# Two helices on an HPr-family phosphocarrier protein

The target is an HPr family phosphocarrier protein from uncultured Blautia sp.

Target sequence: MISKHIKFNSVEEITEFVNMMSRQGYNADLSRGSFIVDAKSILGVIALGLGQIIRMDIYLDKQATAYDVEQTFTKYYA

Starting binder: SKKELRLIKKYIKEAFESIEESIEDMAEEPPEYIRRRIQEVEIAEEFLKEIVKENPDDKELVKLLKRARKILKELIALQ

Here is the predicted structure of the unmutated complex.
Amino acid sequence: MISKHIKFNSVEEITEFVNMMSRQGYNADLSRGSFIVDAKSILGVIALGLGQIIRMDIYLDKQATAYDVEQTFTKYYA
Amino acid sequence: SKKELRLIKKYIKEAFESIEESIEDMAEEPPEYIRRRIQEVEIAEEFLKEIVKENPDDKELVKLLKRARKILKELIALQ
């Protein structure tokens, strides 16, 4: 499991993120306080994350490495 | 911004429509799936409350807030 803090500054960034996450074989949760949403859900990500620092927890599968995740999602790190 | 608001409305409407179309079939899903959907709509309702405050004359946002509440009632009834 890889955990990072991220922030989205626009709805367009969120749509790019969800599209990219949806193309991955692994899953992720986004959270803030007691709320947890699926990182592949556009509704949840907009409602939880727009303009907020949120936590991303990525659950690696056998195909992905930490390096691959870092290369893909580092632009969102807060 | 007006572009951001338009995109927000677009994506929320599409998501609500998708949930509404699937509600009859959700009773067959594991309880965790239904609970996750409820949580997403609860967070969306809270988000919509805030942007309605910022845009009090936007009747479309008010309608979306009411729609979220209706969806929540329907999802909770499945539990």

Every structure here, and every gain, loss or absence of change in binding, is a computed estimate, not a measurement.

## Helix 2 against L43 and F35

Can you tell me, please, whether binding to the target gets worse or better with the A44V mutant? In the starting design, our first incumbent, the binder's A44 sits on helix 2 and rests against the target's L43.

Much worse, most likely, so the incumbent stays. In the model V44 still rests on the target's L43, and only a few contacts shift elsewhere on the binder. Those contacts do not explain so large a predicted drop.

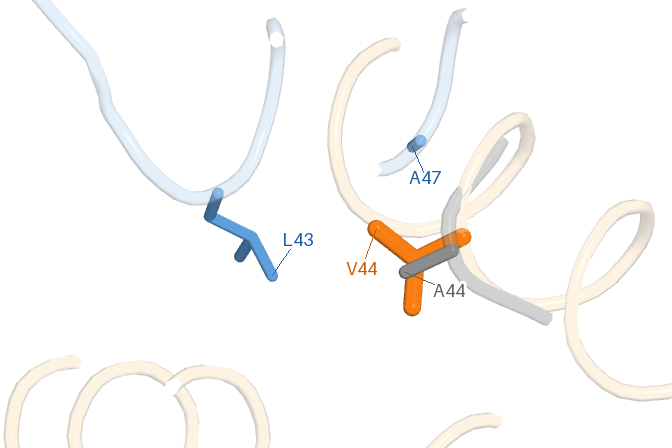
A44V, with the old side chain in gray, the new one in orange and the target's L43 and A47 in blue. These views use one predicted model apiece and draw its polar contacts as dashes; the text goes by what most predictions agree on, which may be fewer bonds.

Is the target predicted to be bound less tightly after Q39W? The binder's Q39, also on helix 2, makes only slight contact with the target's S34, F35 and I36.

No, more tightly, by prediction, and W39 is carried forward. The new side chain lies on the target's F35 and hydrogen-bonds to the backbone of I36. The likely reason is that a large aromatic ring covers nonpolar surface that glutamine hardly used.

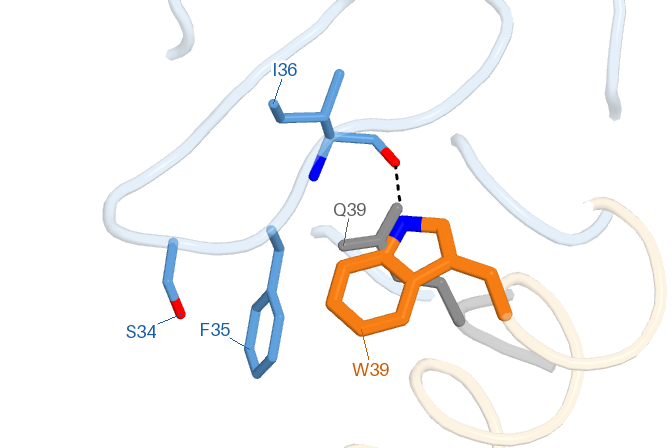
Q39W beside the target's S34, F35 and I36.

## Both helices at once

Should I expect E4T, L7W and A44W together to leave binding to the target intact, or change it? On helix 1, the binder's E4 lies against the target's S10, V11 and L50 and hydrogen-bonds to the backbone of V11, while L7 also covers V11. On helix 2, A44 meets L43.

Change it, for the worse, and by a wide predicted margin. The incumbent stays. The model finds no reliable placement for this mutant, so its new contacts cannot be read. Two bulky tryptophans replacing smaller residues may be too much to fit, but the three substitutions cannot be separated.

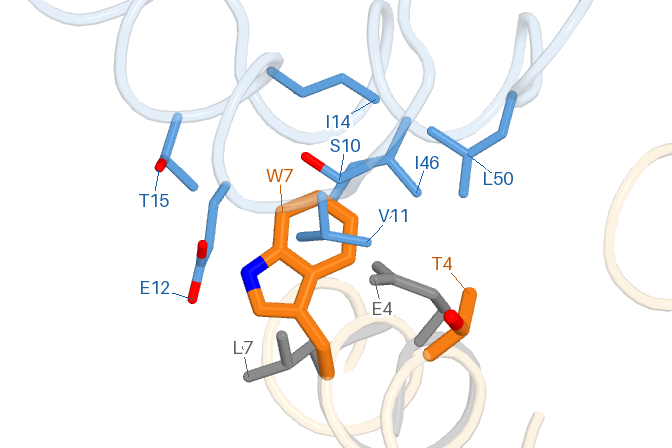
E4T and L7W laid onto the earlier design's pose, near the target's S10, V11, E12, I14, T15, I46 and L50.

If you have time, could you check for me whether I12V, A15S and I43A together give the target a stronger partner than the incumbent? The binder's I12 touches the target's L43 and I46, A15 touches L43, and I43, on helix 2, touches F35 and A47.

Yes, a stronger partner, by prediction, and all three substitutions are carried forward. V12 and S15 keep to the target's L43, and A43 keeps F35 but gives up A47. Elsewhere, the binder's R36 now forms a salt bridge with D29, and F47 reaches I46. Slimmer side chains at 12 and 43 may ease the fit, though no single substitution can claim the gain.

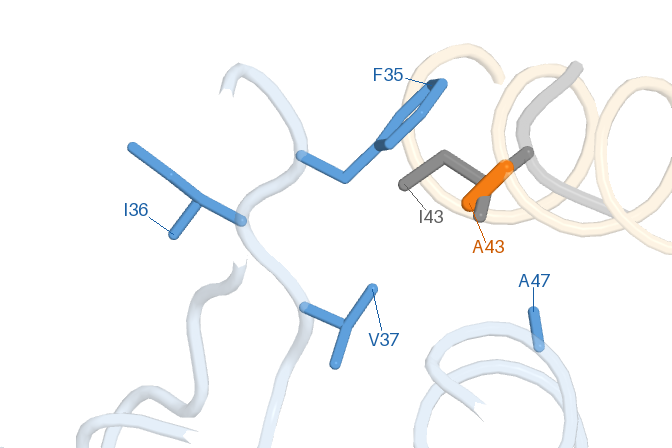
I43A beside the target's F35, I36, V37 and A47.

Can you tell me whether binding gets worse or better with I19L, A43Y and F47Y? The binder's I19 grazes the target's L43, A43 rests on F35, and F47 covers I46 and A47.

Worse, most likely, and the incumbent stays. Yet Y43 gains contacts, reaching the target's F35, I36 and V37 and hydrogen-bonding to the backbone of I36. L19 and Y47 touch what their predecessors touched. The contacts therefore do not explain the predicted loss; one possibility is that tyrosine's polar hydroxyl is unwelcome beside nonpolar I46 and A47.

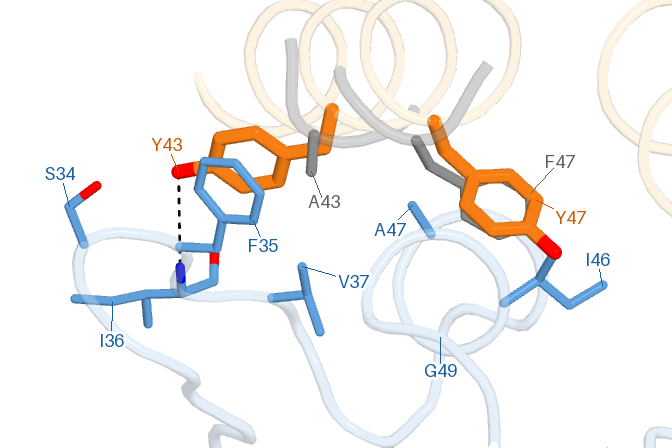
A43Y and F47Y near the target's S34, F35, I36, V37, I46, A47 and G49.

Does the model predict that the target is held less tightly after E4W, Y11N and S15L? The binder's E4 still lies on the target's S10, V11 and L50, with its hydrogen bond to the backbone of V11. The binder's Y11 spans the target's V11, T15, I42 and I46, and S15 meets L43.

Yes, far less tightly, according to the prediction, and the incumbent stays. No trustworthy pose emerges. Asparagine is small and polar, so it probably cannot cover the nonpolar surface that tyrosine does, but the other two substitutions may share the blame.

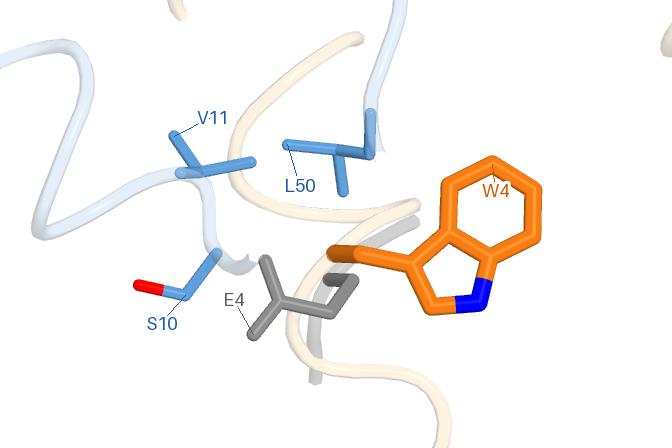
E4W laid onto the earlier design's pose, near the target's S10, V11 and L50.

## The V11 end and the S41 loop

Should I expect E4L to leave binding to the target intact, or change it? This mutant alters only the binder's E4, with its contacts to the target's S10, V11 and L50 and its hydrogen bond to the V11 backbone.

Change it, much for the worse, in the model's estimate, so E4 stays. The whole binder shifts. L4 lands against the target's E12 and T15, K3 loses its salt bridge with E12, and both L7 and I8 leave V11. A nonpolar leucine beside a charged glutamate is a poor match, which may be part of the cost.

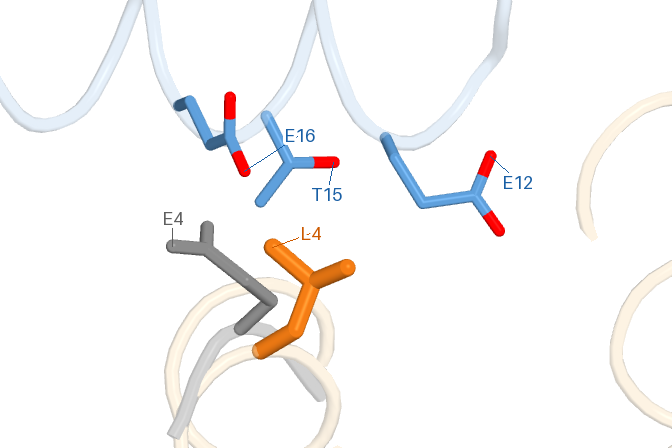
E4L, with the old binder laid onto the new pose, near the target's E12, T15 and E16.

Could you check for me whether E40R gives the target a stronger partner than the incumbent? The binder's E40, on helix 2, hydrogen-bonds to the target's S41, but its negative charge also sits close to that of D38.

No, a much weaker one is predicted, and E40 stays. Charge alone would seem to favor arginine near D38, so the result is a surprise. The new pose is too uncertain to read; losing the hydrogen bond to S41 may be what costs.

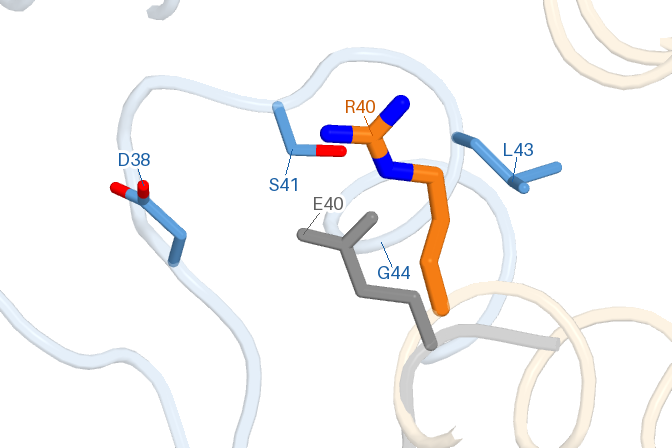
E40R laid onto the earlier design's pose, near the target's D38, S41, L43 and G44.

## Helix 1 from V11 to I46, with helix 2 alongside

Can you tell me whether binding gets worse or better with E4Y, V41M and A44V together? The binder's E4 has the contacts just described, V41 grazes the target's L43, and A44 rests on that same L43.

Better, most likely, and all three are carried forward. Y4 keeps the target's V11 and L50 while giving up S10 and the hydrogen bond. M41 still only grazes L43, V44 now reaches A47 as well as L43, and I8 lets go of V11. An aromatic ring probably suits nonpolar V11 and L50 better than a charge does. A44V alone was predicted to do great harm in the starting design, so its value seems to depend on its surroundings.

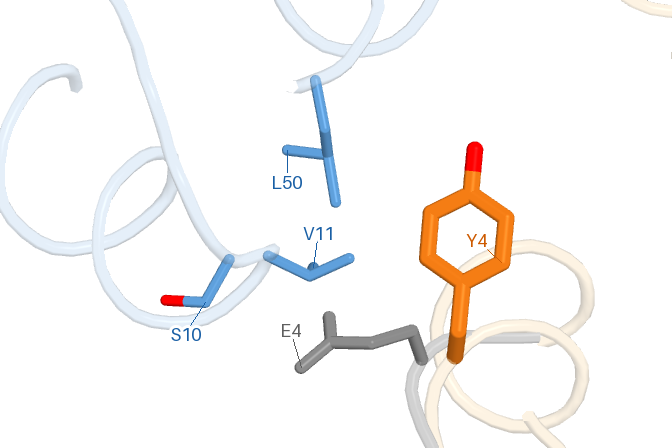
E4Y beside the target's S10, V11 and L50.

Is the target predicted to be bound less tightly after Y11W, E40D and A43I? The binder's Y11 covers the target's V11, T15, I42 and I46. E40 hydrogen-bonds to S41 and lies on G44, and A43 rests on F35.

Yes, far less tightly, by prediction, and the incumbent stays. The mutant has no dependable pose. Aspartate keeps the charge but is shorter, so it may fail to reach S41; the bundle leaves that untested.

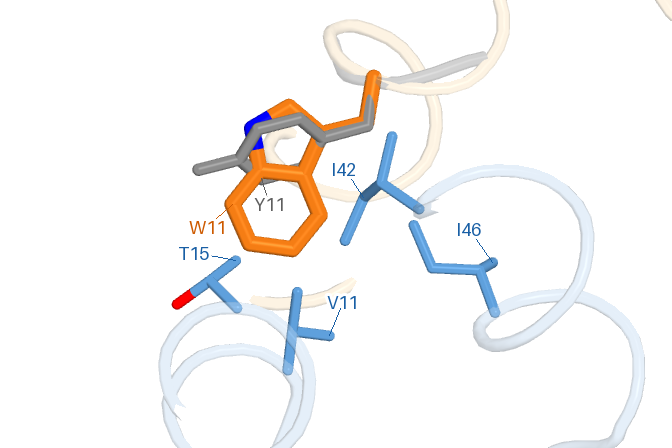
Y11W laid onto the earlier design's pose, near the target's V11, T15, I42 and I46.

Should I expect K3H, Y4Q and V44K to leave binding to the target intact, or change it? The binder's K3 forms a salt bridge with the target's E12, Y4 covers V11 and L50, and V44 covers L43 and A47.

Change it, sharply for the worse, the model predicts, so the incumbent stays. Again the placement is unreliable. A likely contributor is V44K, which would set a charge against nonpolar L43 and A47.

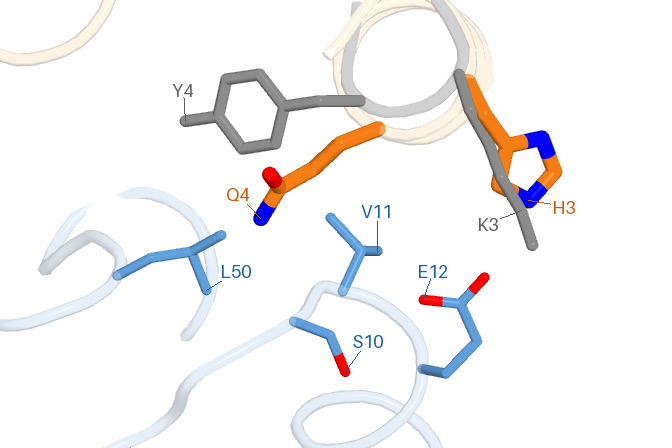
Y4Q and K3H laid onto the earlier design's pose, near the target's S10, V11, E12 and L50.

## The F35 patch and the D29 edge

Could you check for me whether A43L gives the target a stronger partner than the incumbent? The binder's A43 touches only the target's F35.

No, a much weaker one is expected, and A43 stays. The binder's L43 touches more of the target, reaching F35, A47 and L48, but E46 loses its own contact with F35. Leucine may simply be too large here, pushing its neighbor aside.

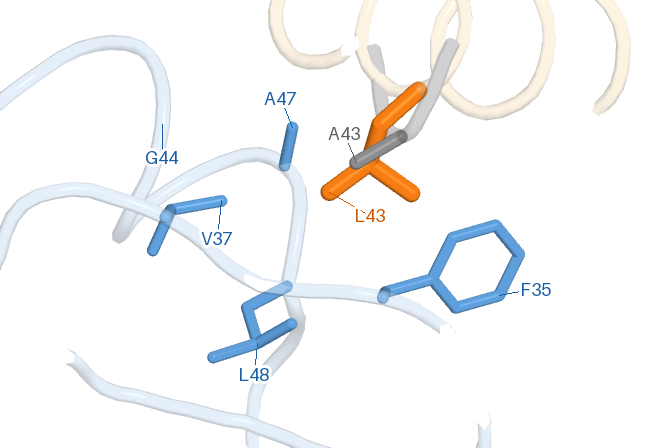
A43L beside the target's F35, V37, G44, A47 and L48.

Can you tell me whether binding gets worse or better with F16L, R36E and F47L? The binder's F16 meets the target's L43, R36 forms a salt bridge with D29, and F47 covers I46 and A47.

Much worse, most likely, and the incumbent stays. The binder shifts; L16 and E36 hold no lasting contact, and L47 touches the target's V11 and I46. Y11 leaves V11 and T15, and E40 loses S41. R36E puts a negative charge where the target already has one, a probable but unproven contributor.

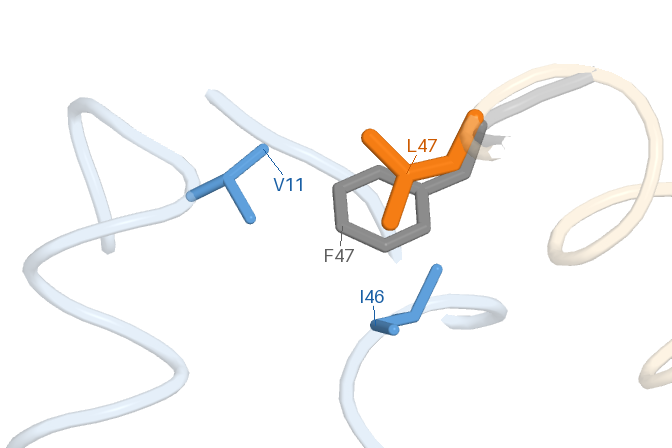
F47L, with the old binder laid onto the new pose, near the target's V11 and I46.

Does the model predict that the target is held less tightly after I8P, W39E and F47Y? The binder's I8 rests on the target's I46, W39 on I36, and F47 on I46 and A47.

Yes, far less tightly, in the prediction, so the incumbent stays. No pose can be relied on. Proline usually disrupts a helix, and I8 lies within helix 1, so that may be the main damage.

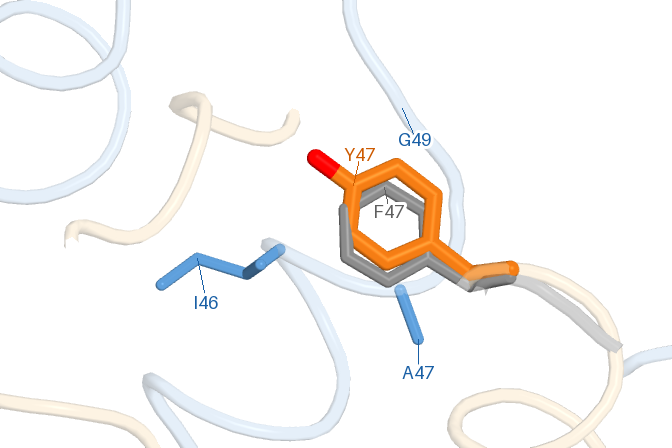
F47Y laid onto the earlier design's pose, near the target's I46, A47 and G49.

Should I expect R36Q to leave binding to the target intact, or change it? Only the binder's R36 is altered, and with it the salt bridge to the target's D29.

Change it, for the worse, by prediction, and R36 stays. Q36 finds no lasting contact. Glutamine is uncharged and cannot form the salt bridge, which probably accounts for the loss.

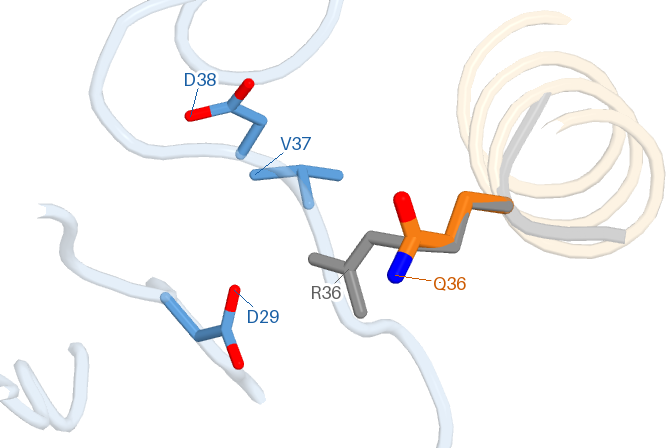
R36Q beside the target's D29, V37 and D38.

## Back to S41 and L43

Could you check for me whether I8M, E40I and F47L together give the target a stronger partner than the incumbent? The binder's I8 touches the target's I46, E40 hydrogen-bonds to S41 and lies on G44, and F47 covers I46 and A47.

No, a weaker one, by prediction, and the incumbent stays. M8 only grazes I46, while L47 keeps both of its contacts. I40 gains V37 and L43 and keeps G44, but its nonpolar side chain cannot hydrogen-bond to S41, a plausible cost.

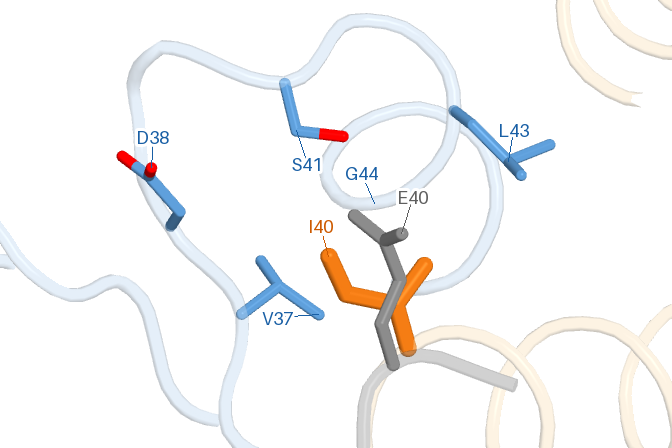
E40I beside the target's V37, D38, S41, L43 and G44.

Can you tell me whether binding gets worse or better with S15W, M41I and E46F? The binder's S15 rests on the target's L43, M41 grazes it, and E46 lies against F35.

Much worse, most likely, and the incumbent stays. The pose is not dependable. Tryptophan is far larger than serine and may not fit against L43, though the other substitutions could matter too.

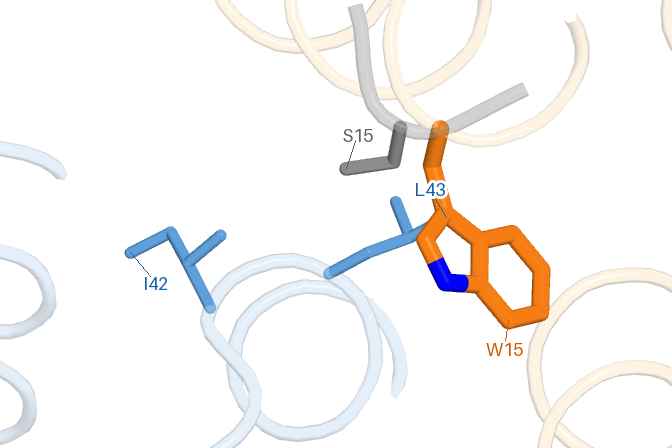
S15W beside the target's I42 and L43.

The best design overall is therefore the mutant that brought in E4Y, V41M and A44V, on top of Q39W, I12V, A15S and I43A. It is predicted to bind far better than the starting design.

Final binder: SKKYLRLIKKYVKESFESIEESIEDMAEEPPEYIRRRIWEMEAVEEFLKEIVKENPDDKELVKLLKRARKILKELIALQ

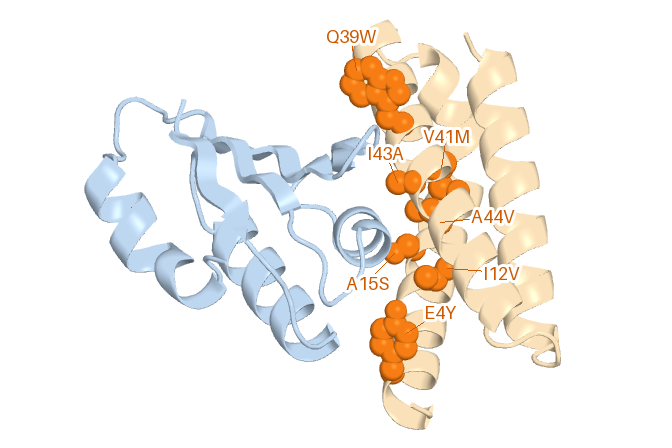
The whole final complex, with the target in pale blue, the binder in pale orange and the side chains that differ from the start as orange spheres.

## What this target wants from a binder

The predictions favor a helix 1 that lays nonpolar and aromatic side chains along the target's V11, I46 and L43. Tyrosine at 11 is the broadest contact; both mutants that replace it fall far, though never through that change alone. Position 4 accepts tyrosine, in a winning bundle, while leucine alone does great harm. Valine at 12 and serine at 15 appear in the best design, and larger residues at 15 occur only in losing bundles.

On helix 2, the clearest lessons come from single substitutions. Tryptophan at 39 helps beside F35 and I36. Arginine at 36 should keep its charge for D29. Glutamate at 40 should stay near S41, since arginine there is predicted to be very costly. Position 43 should stay small, because leucine hurts despite touching more. Phenylalanine at 47 is the safe choice over I46 and A47, as tyrosine and leucine appear only in losing mixtures. Valine at 44 depends on its surroundings.

Avoid extra bulk where the fit is close, charge against L43 and A47, and negative charge facing D29. Above all, do not count contacts alone: several mutants gain them and are still predicted to be weaker binders.